Designing a nanobody against a BrnT family toxin

A leucine on a strand of the BrnT family toxin from Cysteiniphilum meets our starting nanobody in two ways: its side chain offers a nonpolar surface, and its backbone offers a hydrogen bond.

The target, possibly one domain of the toxin: MFEWDEKKNKQLKQERHISFEQIVTAIENGDLLAIDDNVNHPNQSILRVRIGDYVYSVATEQRNNNLRLITAYADRKQTKRFGGDTNA

The starting binder: QVKLQESGGGLVQPGESLTLSCAVSVRDFSKLLLGWYRQAPGKQREMVASISRRGRTIYLDSVKGRFTVSRDNTKNTVKLQMNSLKPEDTAIYYCNAVRFERGILTPYWGQGTQVTVSS

Predicted starting complex, target first:
């Protein structure tokens, strides 16, 4: 199951126009592109998730049967690096 | 248990091609996120190509147009066709599979196969 801090989710909606619900929907629809280790936090993984024209980087931590979503942002470097659809 | 076995690495000259193959012993292969990562000496491992369960492919920008990832859900294999190889592509190449099931994220890694492009 997924879990998150709802105060953080509200902040993301207001400041970054993204929600953890959108991220979960994208993962369940098969738009998870890559999983990278977080070298600074060995218990965390960074998910690269496509939503629209952007790749989002999502910090996560596995907690038994729950994947905790910590934060998310549109990642310009990852969008370019993984060949976003804006290459016109 | 789950086993990833890479093959097809070797030594080649610039401009040549190689095909890497990975045999995956994982239940529900068709639901896995599959990918190829590489690690050059003195560098961190980086994702080179991935292919989602829906068949969407994503490439590192520096290999786009030269490398092609594919999956065969009948043979439980993932392949990386590497064309127009450059010395910068020299690395150990790792097969990766990820199971995502009910909020549990389980990565699997192969042992790696060396690709060397002579300079």
């Amino acid at each position: 199951m997924f879990e998150w801090d709802e105060k953080k989710n509200k902040q993301l909606k207001q400041e970054r126009h993204i929600s953890f619900e959108q991220i979960v929907t994208a993962i369940e629809n098969g738009d998870l592109l890559a999983i990278d280790d977080n070298v600074n936090h060995p218990n965390q993984s960074i998910l690269r998730v496509r939503i629209g024209d952007y790749v989002y980087s999502v910090a996560t931590e596995q907690r038994n049967n729950n994947l905790r979503l910590i934060t998310a942002y549109a990642d310009r470097k990852q969008t370019k690096r993984f060949g976003g659809d804006t290459n016109a | 248990q789950v086993k990833l076995q890479e093959s097809g690495g070797g030594l080649v000259q610039p401009g040549e091609s190689l095909t890497l193959s990975c045999a995956v012993s994982v239940r529900d292969f068709s639901k896995l996120l599959l990918g190829w990562y590489r690690q050059a000496p003195g560098k961190q491992r980086e994702m080179v190509a991935s292919i989602s369960r829906r068949g969407r492919t994503i490439y590192l920008d520096s290999v786009k147009g030269r490398f092609t990832v594919s999956r065969d859900n009948t043979k439980n294999t993932v392949k990386l066709q590497m064309n127009s190889l450059k010395p910068e592509d020299t690395a150990i190449y790792y097969c990766n599979a990820v199971r995502f099931e009910r909020g549990i994220l389980t990565p699997y890694w192969g042992q790696g196969t060396q690709v060397t492009v002579s300079s």

That leucine is target Leu33, and it happens to touch the binder's own Leu33. Numbering is sequential along each chain and follows no antibody scheme. Every structure and binding outcome here comes from computation, with nothing measured. Each design mutates the parent, the best binder so far, and its mutations carry forward only if it does better.

Problem: What does Arg53Glu + Arg102Gly do to the predicted strength of the complex?

Solution: Weakens it. In the binder's CDR2 loop, Arg53 hydrogen-bonds to the backbone of target Glu28, whereas glutamate merely rests against target Gly30. In CDR3, Gly102 keeps the backbone bond to target Met1, so position 53 is the likelier cause.

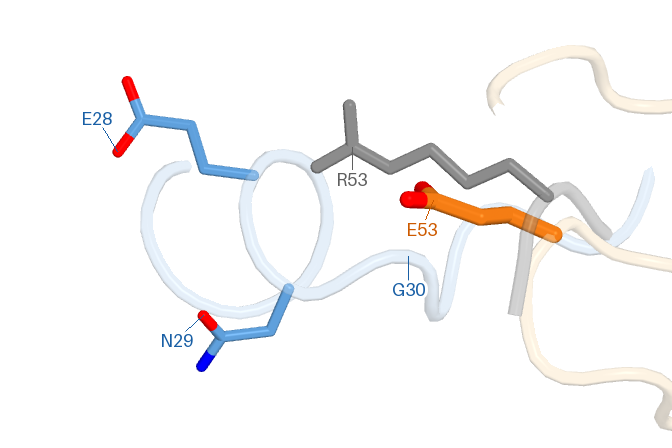
Arg53Glu, with the old side chain gray and the new one orange, beside target Glu28, Asn29 and Gly30 in blue. Here and below, any dashes link polar atoms that lie close in one sampled model; some don't hold up in repeat predictions, and the text doesn't count them.

Problem: Does Arg54Trp + Phe100Tyr + Leu105Ile help or harm predicted binding?

Solution: Harms, and the binder cannot be placed reliably. Tryptophan cannot keep the salt bridge from CDR2 to target Asp31. The CDR3 mutations may also disturb the nonpolar contacts of Phe100 with target Phe2, Ile27 and Leu67, and of Leu105 with target Ile35 and Leu47.

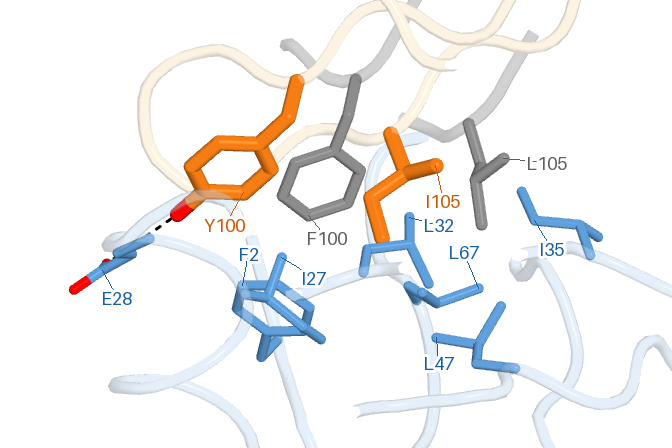
Leu105Ile and Phe100Tyr with target Phe2, Ile27, Ile35, Leu47 and Leu67.

Problem: Which direction does the computed affinity move with Leu33Tyr + Phe100Tyr?

Solution: Sharply downward, with no trustworthy pose. Binder Leu33, in CDR1, lies against target Leu32 and Leu33, where tyrosine may be too bulky. Tyr100 again adds a hydroxyl near nonpolar target residues.

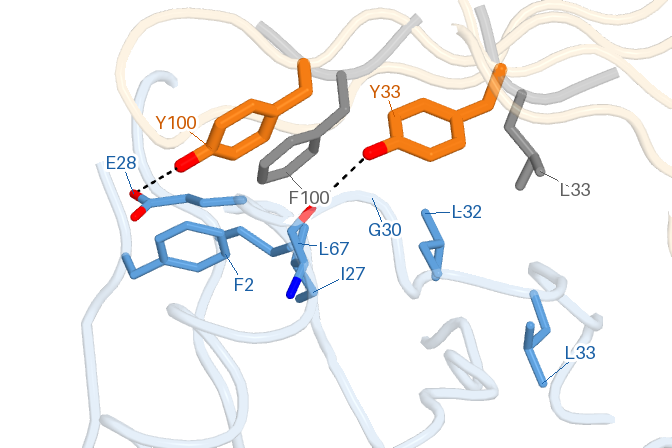
Phe100Tyr and Leu33Tyr with target Phe2, Ile27, Leu32 and Leu33.

Problem: True or false: Val98Ile + Phe100Glu weakens predicted binding?

Solution: False, it is predicted stronger, and this design becomes the parent. In CDR3, Ile98 stays on target Ile35, perhaps filling the space better. Glu100 still touches target Ile27 but gives up Phe2 and Leu67, so the aromatic ring appears dispensable. Neither mutation can take the credit alone.

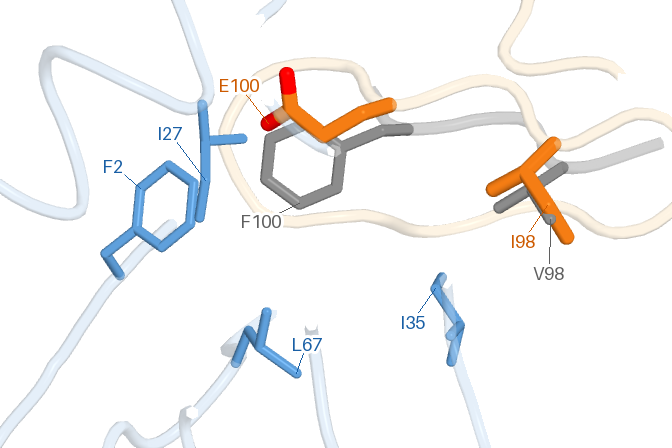
Phe100Glu and Val98Ile with target Phe2, Ile27, Ile35 and Leu67.

Problem: What does Leu33Lys + Ile58Tyr do to the modelled complex?

Solution: Weakens it greatly, leaving the pose uncertain. Lysine brings a charge to the nonpolar target stretch from Leu32 to Ala34, which is probably costly. Tyrosine may crowd the spot where CDR2's Ile58 meets target Leu33 and Arg81.

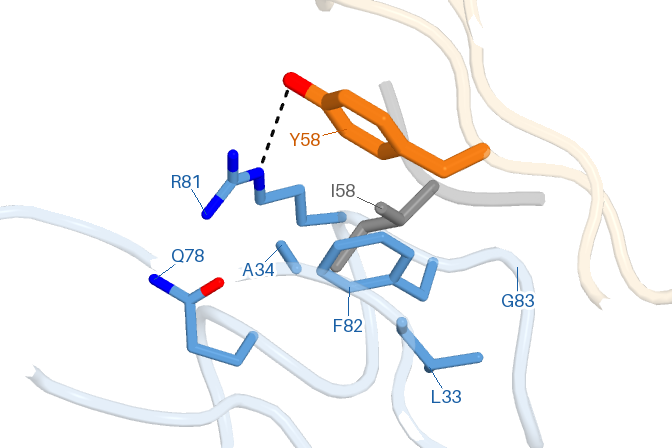
Ile58Tyr with target Leu33, Arg81 and Phe82.

Problem: Tell me plainly, does Ile98Asp + Gly103Pro help or harm expected binding?

Solution: Harms it badly, and no dependable pose emerges. Aspartate is a poor partner for target Ile35, which Ile98 covers. Gly103 only grazes the target near Met1 and Leu67, but proline may forbid a backbone shape that CDR3 needs.

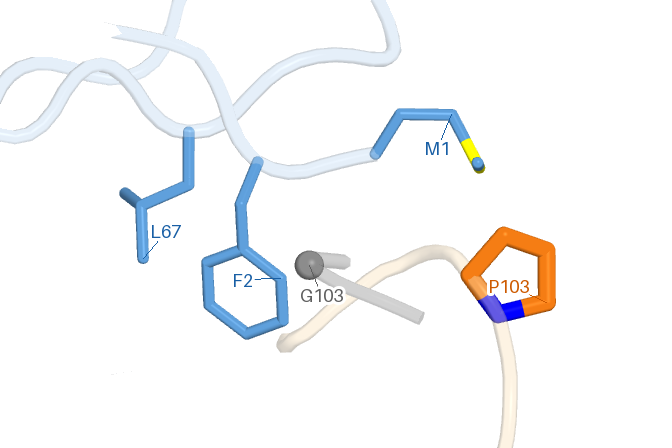
Gly103Pro, laid onto the parent's pose, with target Met1, Phe2 and Leu67.

Problem: Which way does predicted affinity move with Thr57Ser + Ile104Lys?

Solution: Upward, giving a new parent. Ser57 in CDR2 keeps the backbone pairing with target Gly83 and Gly84, though it loses threonine's additional bond to Gly84. In CDR3, Ile104 only brushes target Asn65, and lysine, which suits water better, makes no lasting contact. The contacts do not explain the gain.

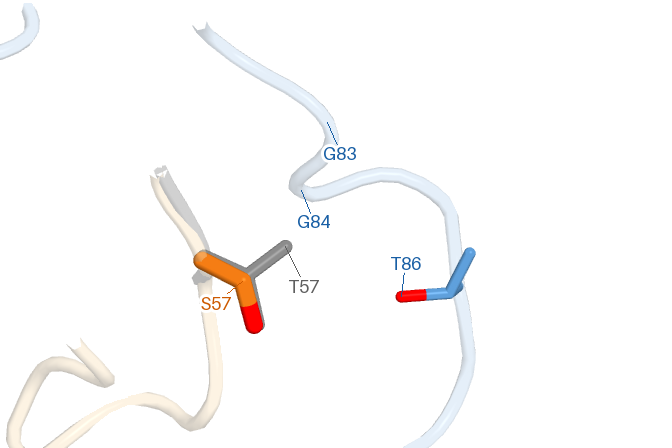
Thr57Ser with target Gly83, Gly84 and Thr86.

Problem: True or false: Leu33Ile + Ser57Gln + Ile98Tyr weakens computed binding?

Solution: True, by a wide margin, and the placement is unreliable. Isoleucine's branching may fit poorly against target Leu32 to Ala34, and tyrosine may be too large beside target Ile35. Glutamine also adds length next to target Gly83 and Gly84.

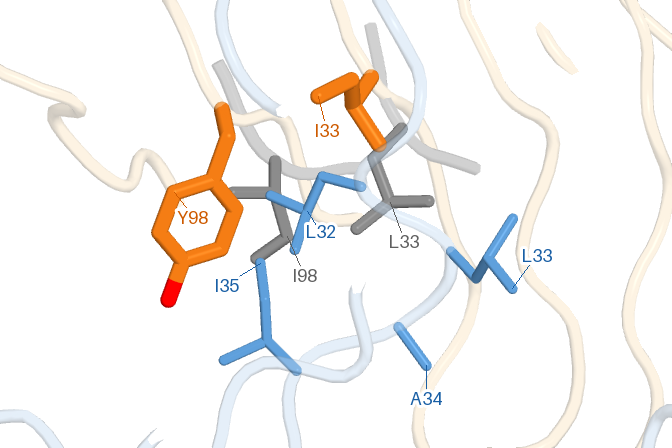
Leu33Ile and Ile98Tyr with target Leu32, Leu33, Ala34 and Ile35.

Problem: What does Ser57Thr + Glu101Ser do to predicted binding strength?

Solution: Weakens it. Thr57 preserves the backbone bonds to target Gly83 and Gly84, CDR3 position 101 has no stable contact before or after, and binder Leu105 even gains contact with target Leu47. None of this accounts for the loss.

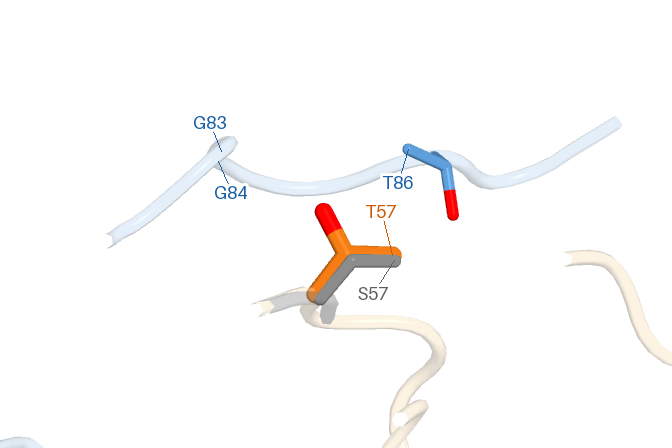
Ser57Thr with target Gly83, Gly84 and Thr86.

Problem: Does Ser52Ala + Arg54Leu + Tyr59Ala help or harm modelled binding?

Solution: Harms it greatly. CDR2 loses Ser52's contact with target Leu33, Arg54's salt bridge to target Asp31 and Tyr59's backbone bond to target Arg81. The binder sits differently, with Ala52 on target Ile35 and Asp36, and Leu54 on target Asp37. The lost polar contacts may help set its position.

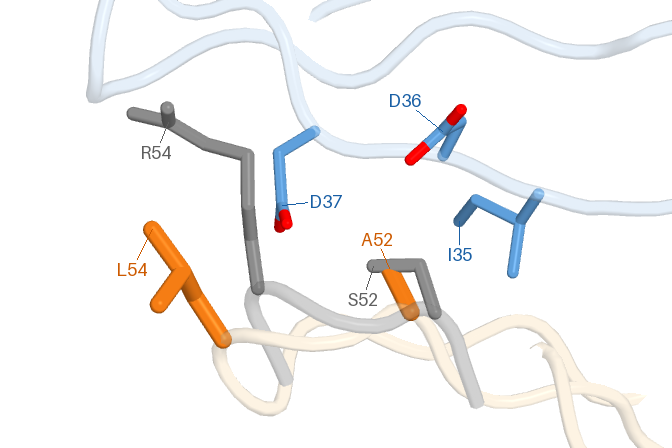
Arg54Leu and Ser52Ala with target Ile35, Asp36 and Asp37, the parent laid onto the variant's pose.

Problem: Where does the expected affinity go with Ile51Leu + Arg102Lys + Gly103Asn?

Solution: Far downward, without a clear pose. Ile51 in CDR2 has no regular target partner, and Arg102 bonds to target Met1 through backbone atoms that lysine shares. Losing the flexibility of Gly103 is a plausible cause, as is altered packing within the binder.

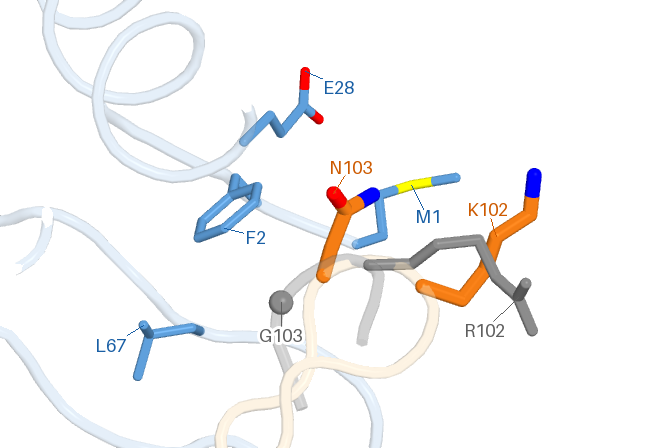
Gly103Asn and Arg102Lys with target Met1, Phe2, Glu28 and Leu67.

Problem: True or false: Ser57Ala + Gly103Ser is predicted to make a weaker binder?

Solution: True, much weaker, and its position is unresolved. Alanine removes a hydroxyl beside target Gly83 and Gly84. Serine adds a side chain where CDR3 skims target Met1, Gln62 and Leu67, and even a small one may be too much.

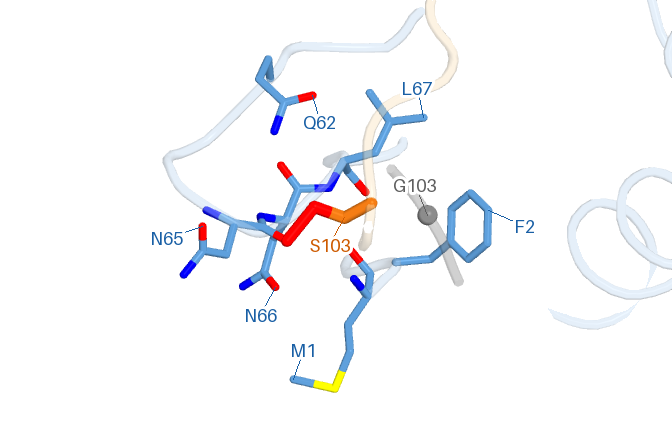
Gly103Ser with target Met1, Phe2, Gln62 and Leu67.

Problem: What does Arg54Leu + Gly103Val do to the computed strength of the complex?

Solution: Weakens it severely, with no credible pose. Leucine cannot form arginine's salt bridge with target Asp31, and valine probably crowds or stiffens CDR3 near target Asn65 to Leu67.

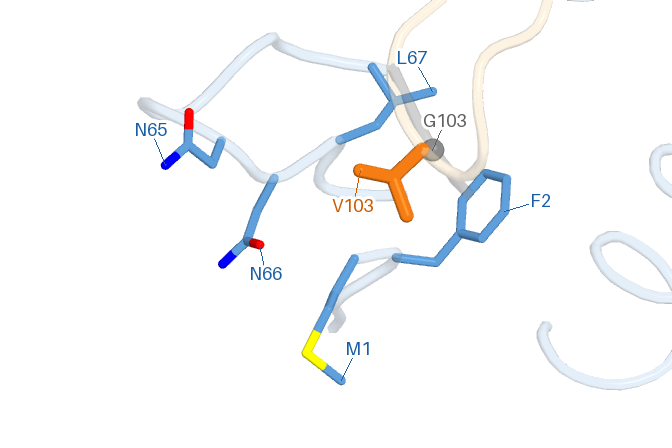
Gly103Val with target Met1, Phe2, Asn65, Asn66 and Leu67.

Problem: Plainly, does Arg56Gly + Ser57Thr + Ile58Leu help or harm predicted binding?

Solution: Helps, and this design becomes the parent. Removing Arg56 from CDR2 sacrifices a salt bridge to target Asp31 but probably relieves repulsion from target Arg50. Thr57 regains its extra bond to target Gly84. Leu58 keeps target Leu33 and Arg81 while adding Arg48 and Phe82, and binder Arg54 engages target Asn29 to Asp31 more fully. Any of these may contribute.

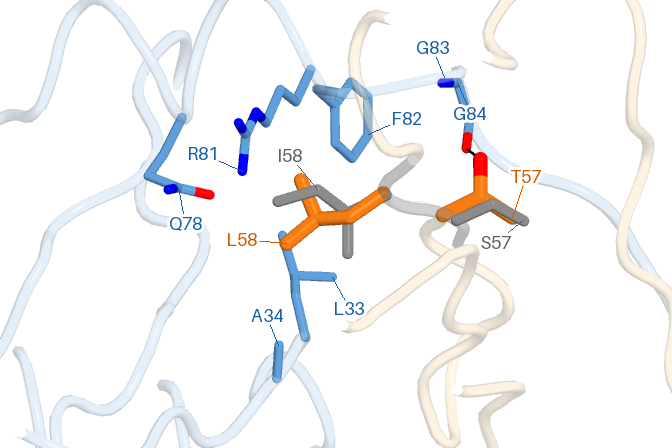
Ile58Leu and Ser57Thr with target Leu33, Arg81, Phe82, Gly83 and Gly84.

Problem: Which direction does modelled affinity take with Leu58Ile + Tyr59Asn?

Solution: Downward. Ile58 misses target Phe82, while Asn59 keeps the backbone bond to target Arg81 but no longer lies on Gly83. Binder Arg54 also loses its recently gained contacts, suggesting that the fit loosens along CDR2.

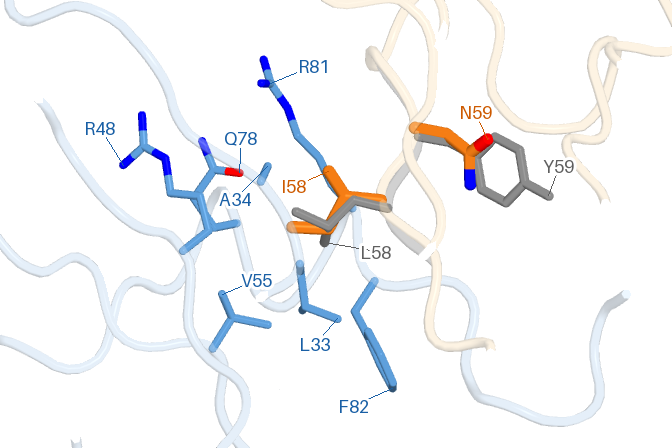
Leu58Ile and Tyr59Asn with target Leu33, Arg48, Arg81 and Phe82.

Problem: True or false: Arg53Phe + Leu58Phe + Ile98His weakens expected binding?

Solution: True, greatly, and the pose is in doubt. Phe53 has no side-chain donor for the backbone of target Glu28. The rings at 58 and 98 may fit poorly where aliphatic side chains meet target Leu33 and Ile35, respectively.

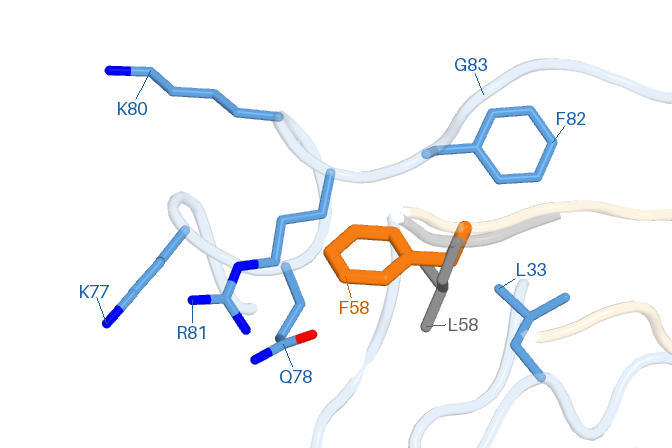
Leu58Phe, laid onto the parent's pose, with target Leu33, Gln78, Arg81 and Phe82.

Problem: What does Ser52Thr + Arg54Lys do to the predicted complex?

Solution: Weakens it. Thr52 still touches target Leu33, and Lys54 keeps the salt bridge to target Asp31, but both lose their hydrogen bonds to the backbone of target Gly30. Keeping the charge is apparently not enough to preserve CDR2's fit.

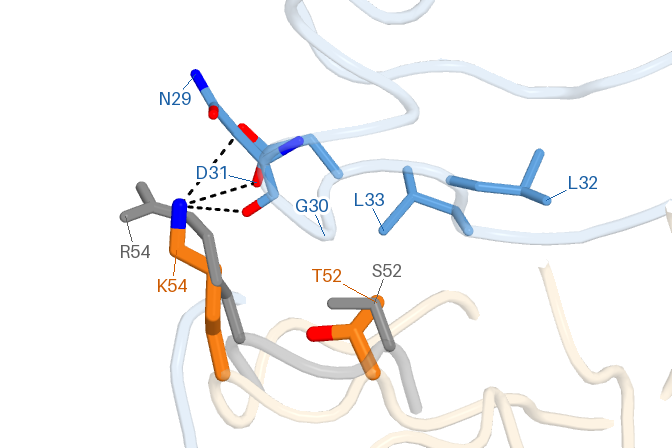
Arg54Lys and Ser52Thr with target Asn29, Gly30, Asp31 and Leu33.

The best design overall is the starting binder with Arg56Gly + Ile58Leu + Val98Ile + Phe100Glu + Ile104Lys. It is predicted to bind far better than the start, and its interface is modelled with confidence.

Its sequence: QVKLQESGGGLVQPGESLTLSCAVSVRDFSKLLLGWYRQAPGKQREMVASISRRGGTLYLDSVKGRFTVSRDNTKNTVKLQMNSLKPEDTAIYYCNAIREERGKLTPYWGQGTQVTVSS

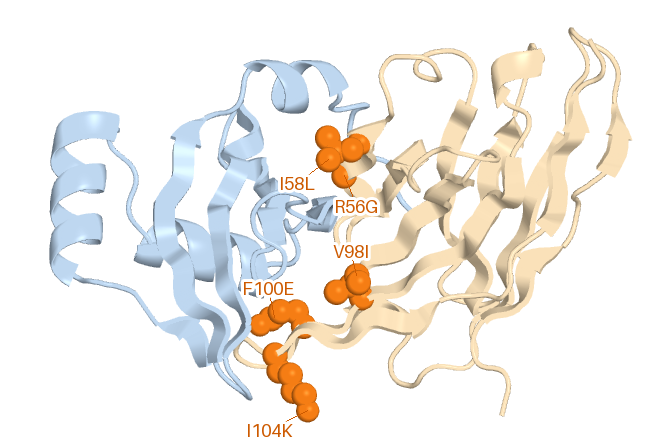
The whole final complex, target pale blue and binder pale orange, with side chains that differ from the start as orange spheres.

So what does this target want? The predictions favor medium-sized aliphatic side chains against target Leu32 to Ile35: binder Leu33, Leu58, Ile98 and Leu105. Binder Tyr37 and Ser50 add hydrogen bonds to the backbone of that stretch.

Around this core, they favor binder Ser52, Arg53 and Arg54, which bond to the target backbone at Glu28 and Gly30 and pair with its Asp31. Binder Thr57 and Tyr59 follow the target backbone from Arg81 to Gly84, and framework Asp61 forms a salt bridge with target Arg81. Glycine at binder position 56 avoids a positive charge near target Arg50, and position 100 needs no ring.

Because the mutations come in groups, the cautions are inferences. The predictions argue against rings or charges at binder positions 33 and 98, rings at 58, tyrosine at 100 and replacing Arg53 or Arg54. They also favor keeping Gly103, since every design that replaces it fares far worse.